User: The target is a hemerythrin-like domain-containing protein from an unclassified Microbulbifer, possibly just one domain of it.

Target sequence: MDQDIKSQLRIIFRKSEEVFGAENSLGTPDLLPFCNSILELYKAASDMHMEFEEAFIEDFDIHKECTWELAQVCMYHLRLPKYKTHLEKRLKEARSAPDWRAIPVIEHILNAYEDPWKDKEMFYDTNS

The binder is an antibody Fv, starting from: VH: EVQLVESGGGLVQPGGSLRLSCATSGYTLSGNSMHWMRQAPGKGLEWVAGIDVDSGSTSYADSVKGRFTISVDKSKNTLYLQMNSLRAEDTAVYYCARQKLFVSINDKGPAFVWGQGTLVTVSS VL: DIQMTQSPSSLSASVGDRVTITCRASQDVDVQLNWYQQKPGKAPKLLIYYLFIRASGVPSRFSGSGSGTDYTLTISSLQPEDFATYYCQQFGSLPWTFGAGTKVEIK

Modelled complex:
């Protein structure tokens, strides 16, 4: 196999950023095909869920290729527990520094783990 | 298990009409798009028409626009293709397919499902 | 409309060979690309969906990849049952479009 799960996820992250960042983007609905791809990959790779955790954590800390909007809608569905714990740690650090740019990014992603998720309508129900 | 079964194919004269049906089972139609593809004898695959089940929005290939009508009866879980003004070049095996538009980790159905096809022959 | 240019149109290979089939899209279809296998007299069978994902029951020798607008199906070790025609398909925009197909013949 020429690519592994982490390499596939990084390709998806980069392609989603290109589409979402384009001047003619429709905004957060343009991220749904990429979220669907990640969810289908997650279901197909049932023995490799740790690699998903690692990929999202490494992206947050190092690669910065996944937009927080894509991470948010992905976590609404996946609810990856190690990613959540990692972000909670980073939020504490950001508040202590303080790092005013990081705080809202982390908070938006963590909000997707809550029920109800306040920003759900930005991705779904675009006609309301 | 998700299943799609086409019916209504047969032999028809040029200028005639035929209605294809695609019976669906094993899932609700909401959250899906439904499509017709075709394959002429010895040729490749061609998309014919599609419908977003929830919005009712339809789209057609240029080669069939104005002659074919795609529709869904949600109460019967059935997709239709009404084919009018048939031509020899419409001769093909017709397949229905479903695309899942809303994916979740709890959804066990496959993302794409195809039927086995029904033959339409347009000949004098 | 997005055009899918598939190559080669046909190939002949021995059992155990690595086979590569390419589709080039006229514009990037991102991750919305599928591959199908079709044997004579049969309906198309989904092999790969969303660029990378093997459909249920598809052997691990089949894999998909993409770079830019070039998309590749690879069969790492060709088997006798892999004699078929292969099609790529984009589903990123309507109309959905397919490659013209690649016929794989086994000696």

Where is the site?

Advisor: It lies on helices, mainly across target Q8 to V19 and L32 to A44, with H77, L78 and Y124 nearby. Binder residues are marked HC or LC for heavy or light chain, numbered sequentially along each, and unmarked residues are the target's. Every structure and verdict on binding here comes from computation, with nothing measured.

User: What do HC V103->N and LC D28->Y do?

Advisor: Predicted affinity is far lower. HC V103, in CDR-H3, rests against N36, L39 and E40, while LC D28, in CDR-L1, forms a salt bridge with K15. The edits make the first polar and remove the second's charge. Either could matter, but the model finds no reliable pose.

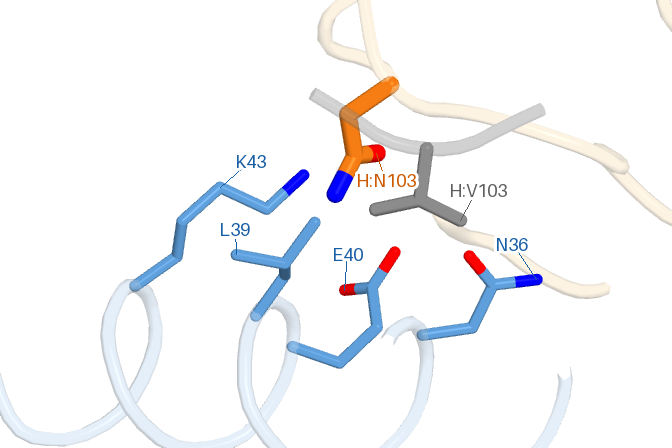
HC V103->N is overlaid on the earlier pose near N36, L39, E40 and K43, with the old side chain gray, the new one orange and target residues blue. Only one of the repeated predictions is pictured each time, with dashes for its possible hydrogen bonds; the text goes by what most predictions agree on, which may be fewer bonds.

User: And HC V103->S with LC V31->A?

Advisor: The calculation strongly disfavors them, and the placement is again uncertain. LC V31 normally touches F34 and S37. Both edits shrink a contacting side chain, plausibly giving up buried nonpolar surface.

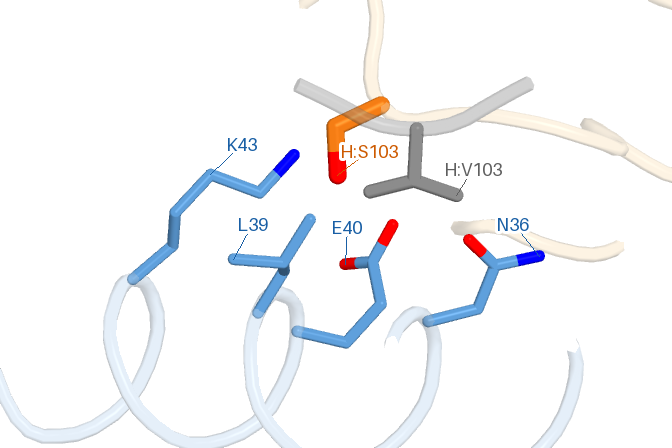
HC V103->S is overlaid on the earlier pose beside N36, L39, E40 and K43.

User: What about HC F102->G with LC V31->I?

Advisor: This is expected to reduce affinity. HC F102 leans on Y124, whereas glycine holds no steady contact. LC I31 keeps F34 and trades S37 for K15. Losing the aromatic ring is a likely cost, though neither edit is isolated.

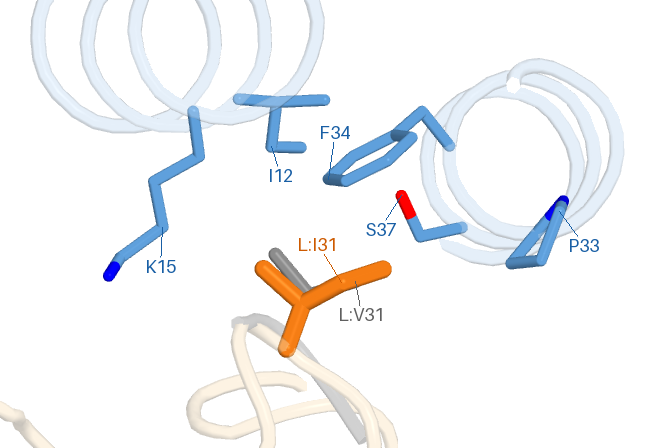
LC V31->I is shown with I12, K15, P33, F34 and S37.

User: Suppose LC V31->I comes with LC G92->Y.

Advisor: Predicted affinity is higher, making this the best design so far, and both edits carry forward. LC I31 stays on F34 but leaves S37. LC 92, in CDR-L3, has no lasting target contact as either residue. Elsewhere, HC V103 gains a backbone hydrogen bond to N36, HC D107 swaps its backbone bond to K43 for a salt bridge, and LC Y50 loses N36 and E40. These mixed shifts don't clearly explain the gain.

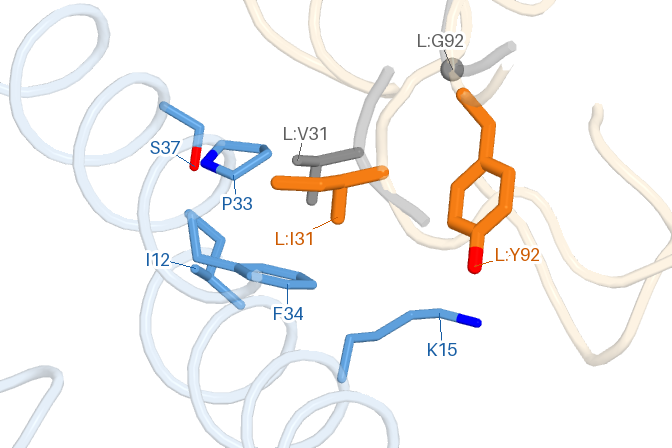
LC V31->I and LC G92->Y are shown with I12, K15, P33, F34 and S37.

User: How do HC L101->I and LC I53->L fare?

Advisor: They are expected to reduce affinity sharply. HC L101 bonds to N36 through a backbone hydrogen bond, and LC I53, in CDR-L2, lies against E40 and L41. These swaps only move a side-chain branch, so shape may matter, but there is no trustworthy pose to check.

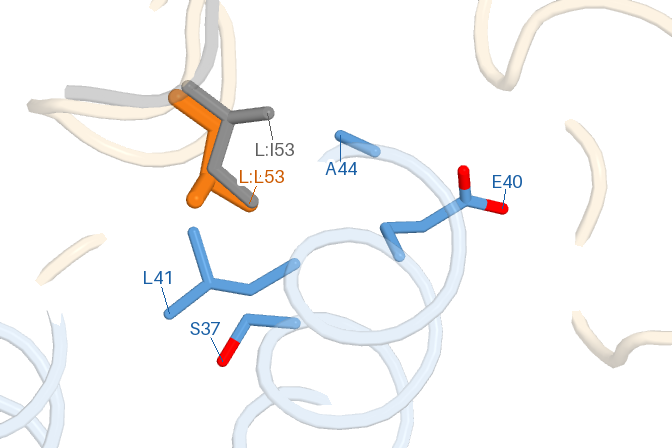
LC I53->L is overlaid on the earlier pose near S37, E40, L41 and A44.

User: What happens with HC V103->H and LC F52->P?

Advisor: The pair is heavily disfavored by the calculation, with no dependable pose. Histidine puts a polar ring where valine meets L39. Proline removes the ring that covers Q8 and I12 and may also distort CDR-L2.

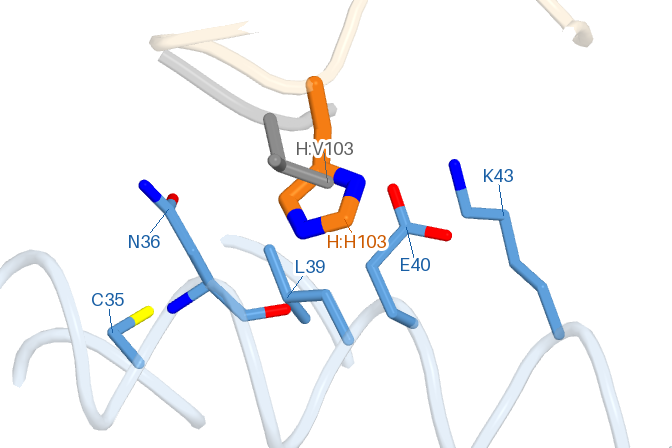
HC V103->H is overlaid on the earlier pose beside C35, N36, L39, E40 and K43.

User: And HC F102->Y with HC I105->S?

Advisor: Predicted affinity is much lower. Tyrosine adds a hydroxyl to the ring beside Y124, while serine removes the bulk that HC I105 sets against Y42 and K43. The complex is too uncertain to tell these effects apart.

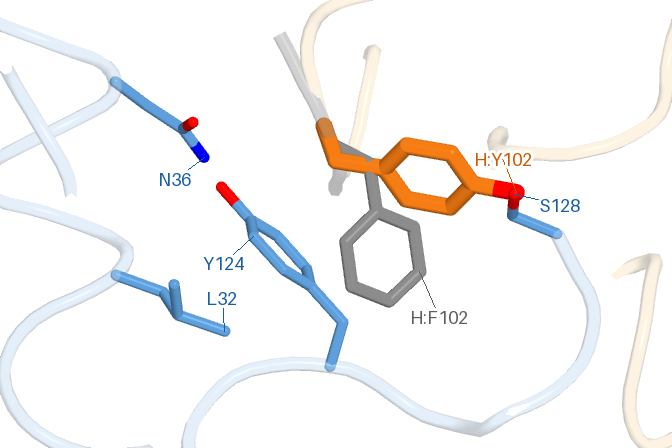
HC F102->Y is shown with L32, N36, Y124 and S128.

User: What about LC D30->E and LC Y49->W?

Advisor: The calculation disfavors them by a wide margin. LC D30 touches F34, but glutamate reaches V19 instead and brings its negative charge near E18. LC Y49, a framework residue, contacts and hydrogen-bonds to E40, which tryptophan only grazes. Charge repulsion and poorer fit may both contribute.

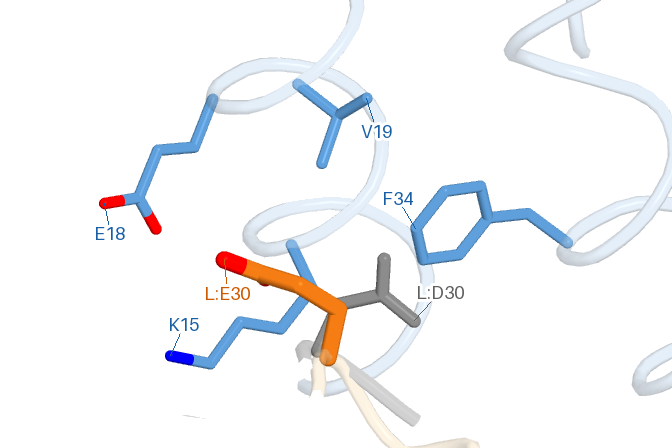
LC D30->E is shown with K15, E18, V19 and F34.

User: How about HC S104->L with LC D30->Y?

Advisor: These are expected to enhance affinity, and both join the best design so far. LC Y30 spans K15, V19 and F34, where aspartate meets only F34. An uncharged ring plausibly suits this patch, covering nonpolar surface without repelling E18. HC L104 keeps serine's backbone bond to K43. Meanwhile HC I105 reaches L78, LC I31 reaches I12, and HC D107 returns from a salt bridge to a backbone bond with K43.

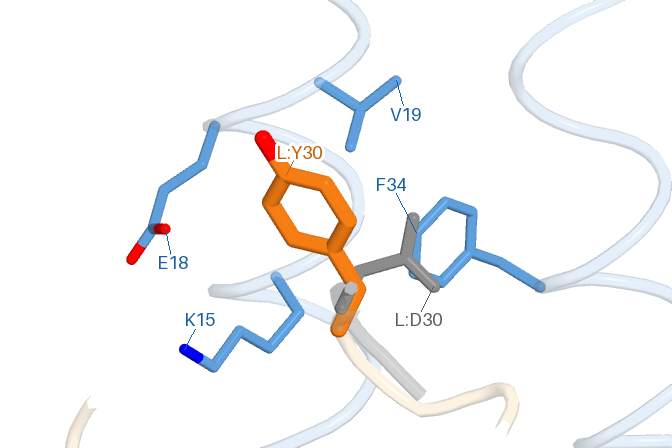
LC D30->Y is shown with K15, E18, V19 and F34.

User: What do LC I31->F and LC Q32->Y do?

Advisor: Predicted affinity is substantially lower. LC I31 sits against I12 and F34, and LC Q32 against P33. Adjacent rings might crowd this area, though no convincing pose emerges to confirm it.

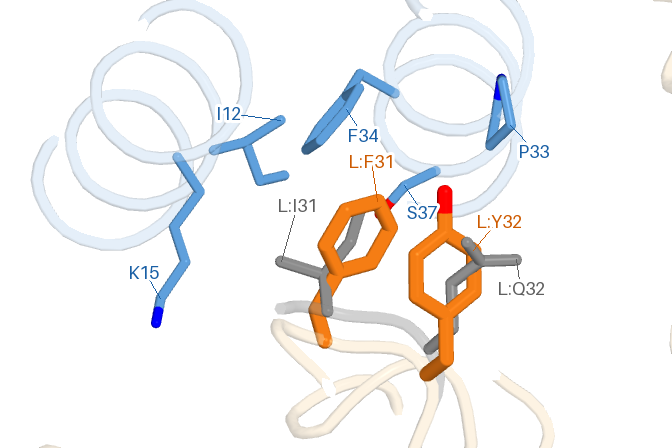
LC I31->F and LC Q32->Y are shown with I12, K15, P33, F34 and S37.

User: And reverting with LC Y30->D and LC I31->V?

Advisor: That is expected to reduce affinity greatly. Aspartate gives up K15 and V19, and valine exchanges I12 for S37. Both retain F34, which suggests that the pair's reach toward the helix bearing I12, K15 and V19 matters.

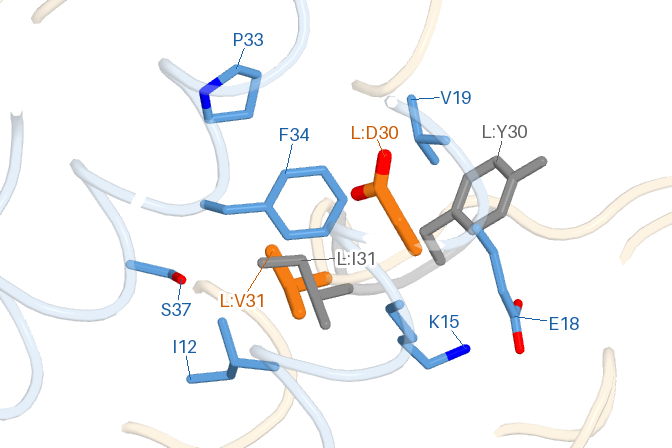
LC Y30->D and LC I31->V are shown with I12, K15, E18, V19, P33, F34 and S37.

User: What about HC V103->I with LC I31->W?

Advisor: The calculation strongly disfavors this design and cannot place it with confidence. Isoleucine adds one carbon beside N36, L39 and E40, while tryptophan adds far more bulk near I12 and F34. Crowding at LC 31 is a possible cause.

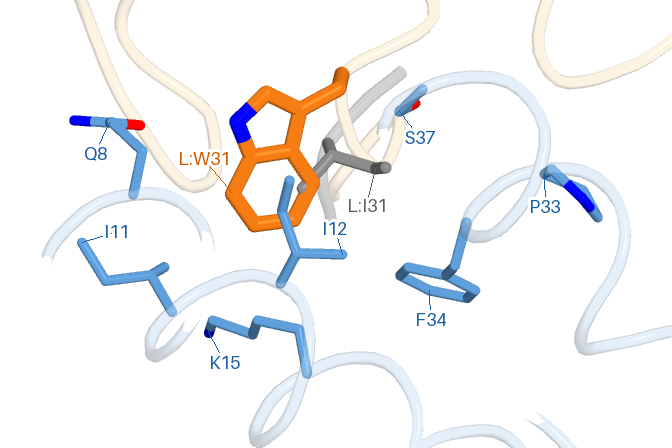
LC I31->W is shown with Q8, I11, I12, K15, P33, F34 and S37.

User: And HC L104->S with LC F91->W?

Advisor: Predicted affinity is about the same, so neither is kept. The backbone bond from HC 104 to K43 survives, and neither ring at LC 91 steadily touches the target. HC I105 loses K43 and L78, while HC D107 regains its salt bridge. This hints that LC Y30 contributes more than HC L104 to their joint gain.

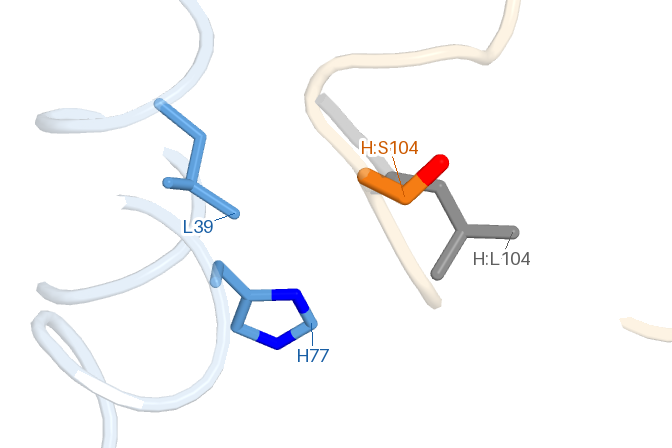
HC L104->S is shown with L39 and H77.

User: How do HC V103->I and HC I105->L fare?

Advisor: They are expected to leave affinity essentially unchanged and are not carried forward. HC I103 keeps valine's packing partners, though its backbone bond to N36 and the HC K100 salt bridge to E40 disappear. HC L105 adds L39 to Y42, K43 and L78. Isoleucine's tolerance here points to LC W31 as the likelier problem in the earlier pairing.

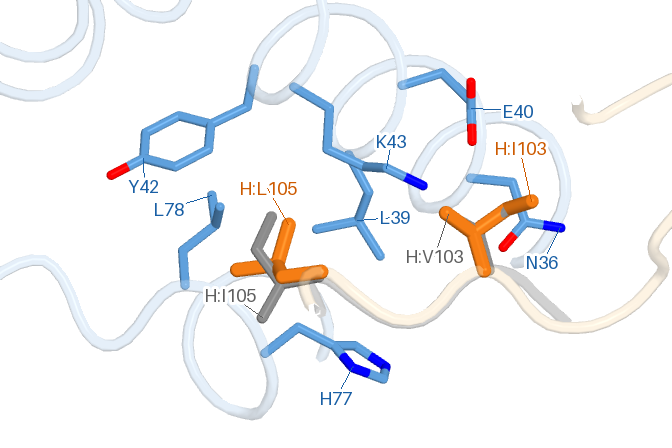
HC V103->I and HC I105->L are shown with N36, L39, E40, Y42, K43, H77 and L78.

User: What about LC Y49->F with LC L51->G?

Advisor: The calculation is roughly neutral, and the best design so far stands. Phenylalanine still rests against E40 without the hydrogen bond, and glycine loses leucine's faint touch on I11. Given tryptophan's poor contact, the ring's fit at LC 49 may matter more than its hydroxyl.

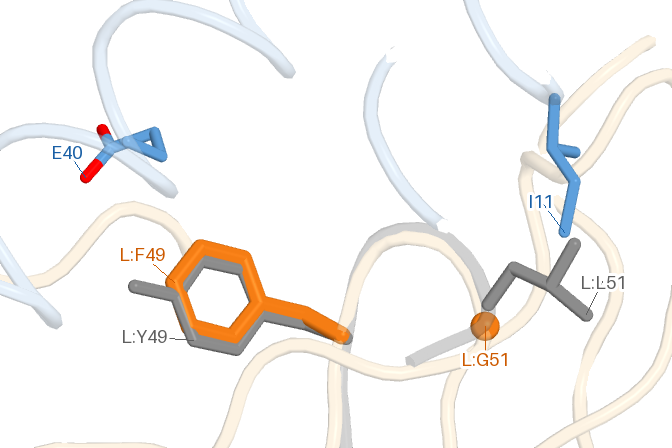
LC Y49->F and LC L51->G are shown with I11 and E40.

User: And HC L104->Y with HC G109->S?

Advisor: The calculation favors them, and both are kept. HC Y104 preserves the backbone bond to K43 and adds contact with H77, while HC I105 gains L39 and H77 and leaves K43. HC 109 has no steady target contact before or after. The broader packing could explain the gain, though serine may also influence the loop.

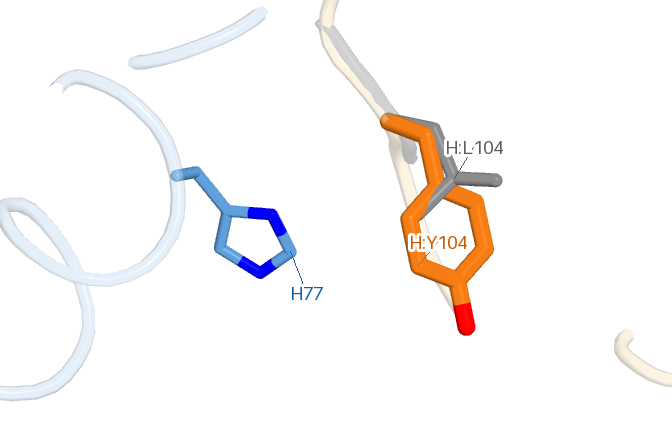
HC L104->Y is shown with H77.

User: Which design is best overall?

Advisor: That one, with far higher predicted affinity than the start and a confidently modelled interface. It carries HC S104->Y, HC G109->S, LC D30->Y, LC V31->I and LC G92->Y.

Final sequence: VH: EVQLVESGGGLVQPGGSLRLSCATSGYTLSGNSMHWMRQAPGKGLEWVAGIDVDSGSTSYADSVKGRFTISVDKSKNTLYLQMNSLRAEDTAVYYCARQKLFVYINDKSPAFVWGQGTLVTVSS VL: DIQMTQSPSSLSASVGDRVTITCRASQDVYIQLNWYQQKPGKAPKLLIYYLFIRASGVPSRFSGSGSGTDYTLTISSLQPEDFATYYCQQFYSLPWTFGAGTKVEIK

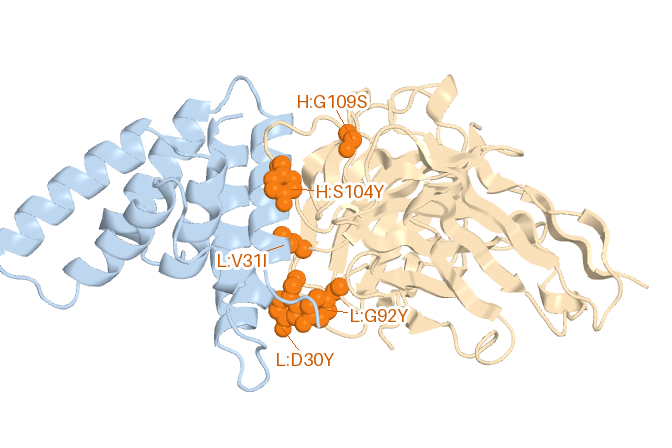
The whole final complex shows the target in pale blue, the binder in pale orange and side chains changed from the start as orange spheres.

User: So what does this target want from a binder?

Advisor: The predictions favor nonpolar packing from CDR-H3 and CDR-L1, alongside backbone bonds to N36 and K43. In CDR-H3, that means HC F102 against L32 and Y124, valine or isoleucine at HC 103 against L39, tyrosine at HC 104 beside H77, and isoleucine or leucine at HC 105 against Y42 and L78. In CDR-L1, they favor LC Y30 across K15, V19 and F34, with the mid-sized LC I31 against I12 and F34.

The favored design also keeps HC L101, LC F52 and LC I53, a tyrosine at LC 49 where phenylalanine seems tolerated, and salt bridges from HC K100 to E40 and LC D28 to K15.

The predictions argue against polar residues at HC 103, very small ones at HC 102 or HC 105, acids at LC 30, aromatics at LC 31 and tryptophan at LC 49. Because every design pairs edits, these preferences for individual positions remain inferences.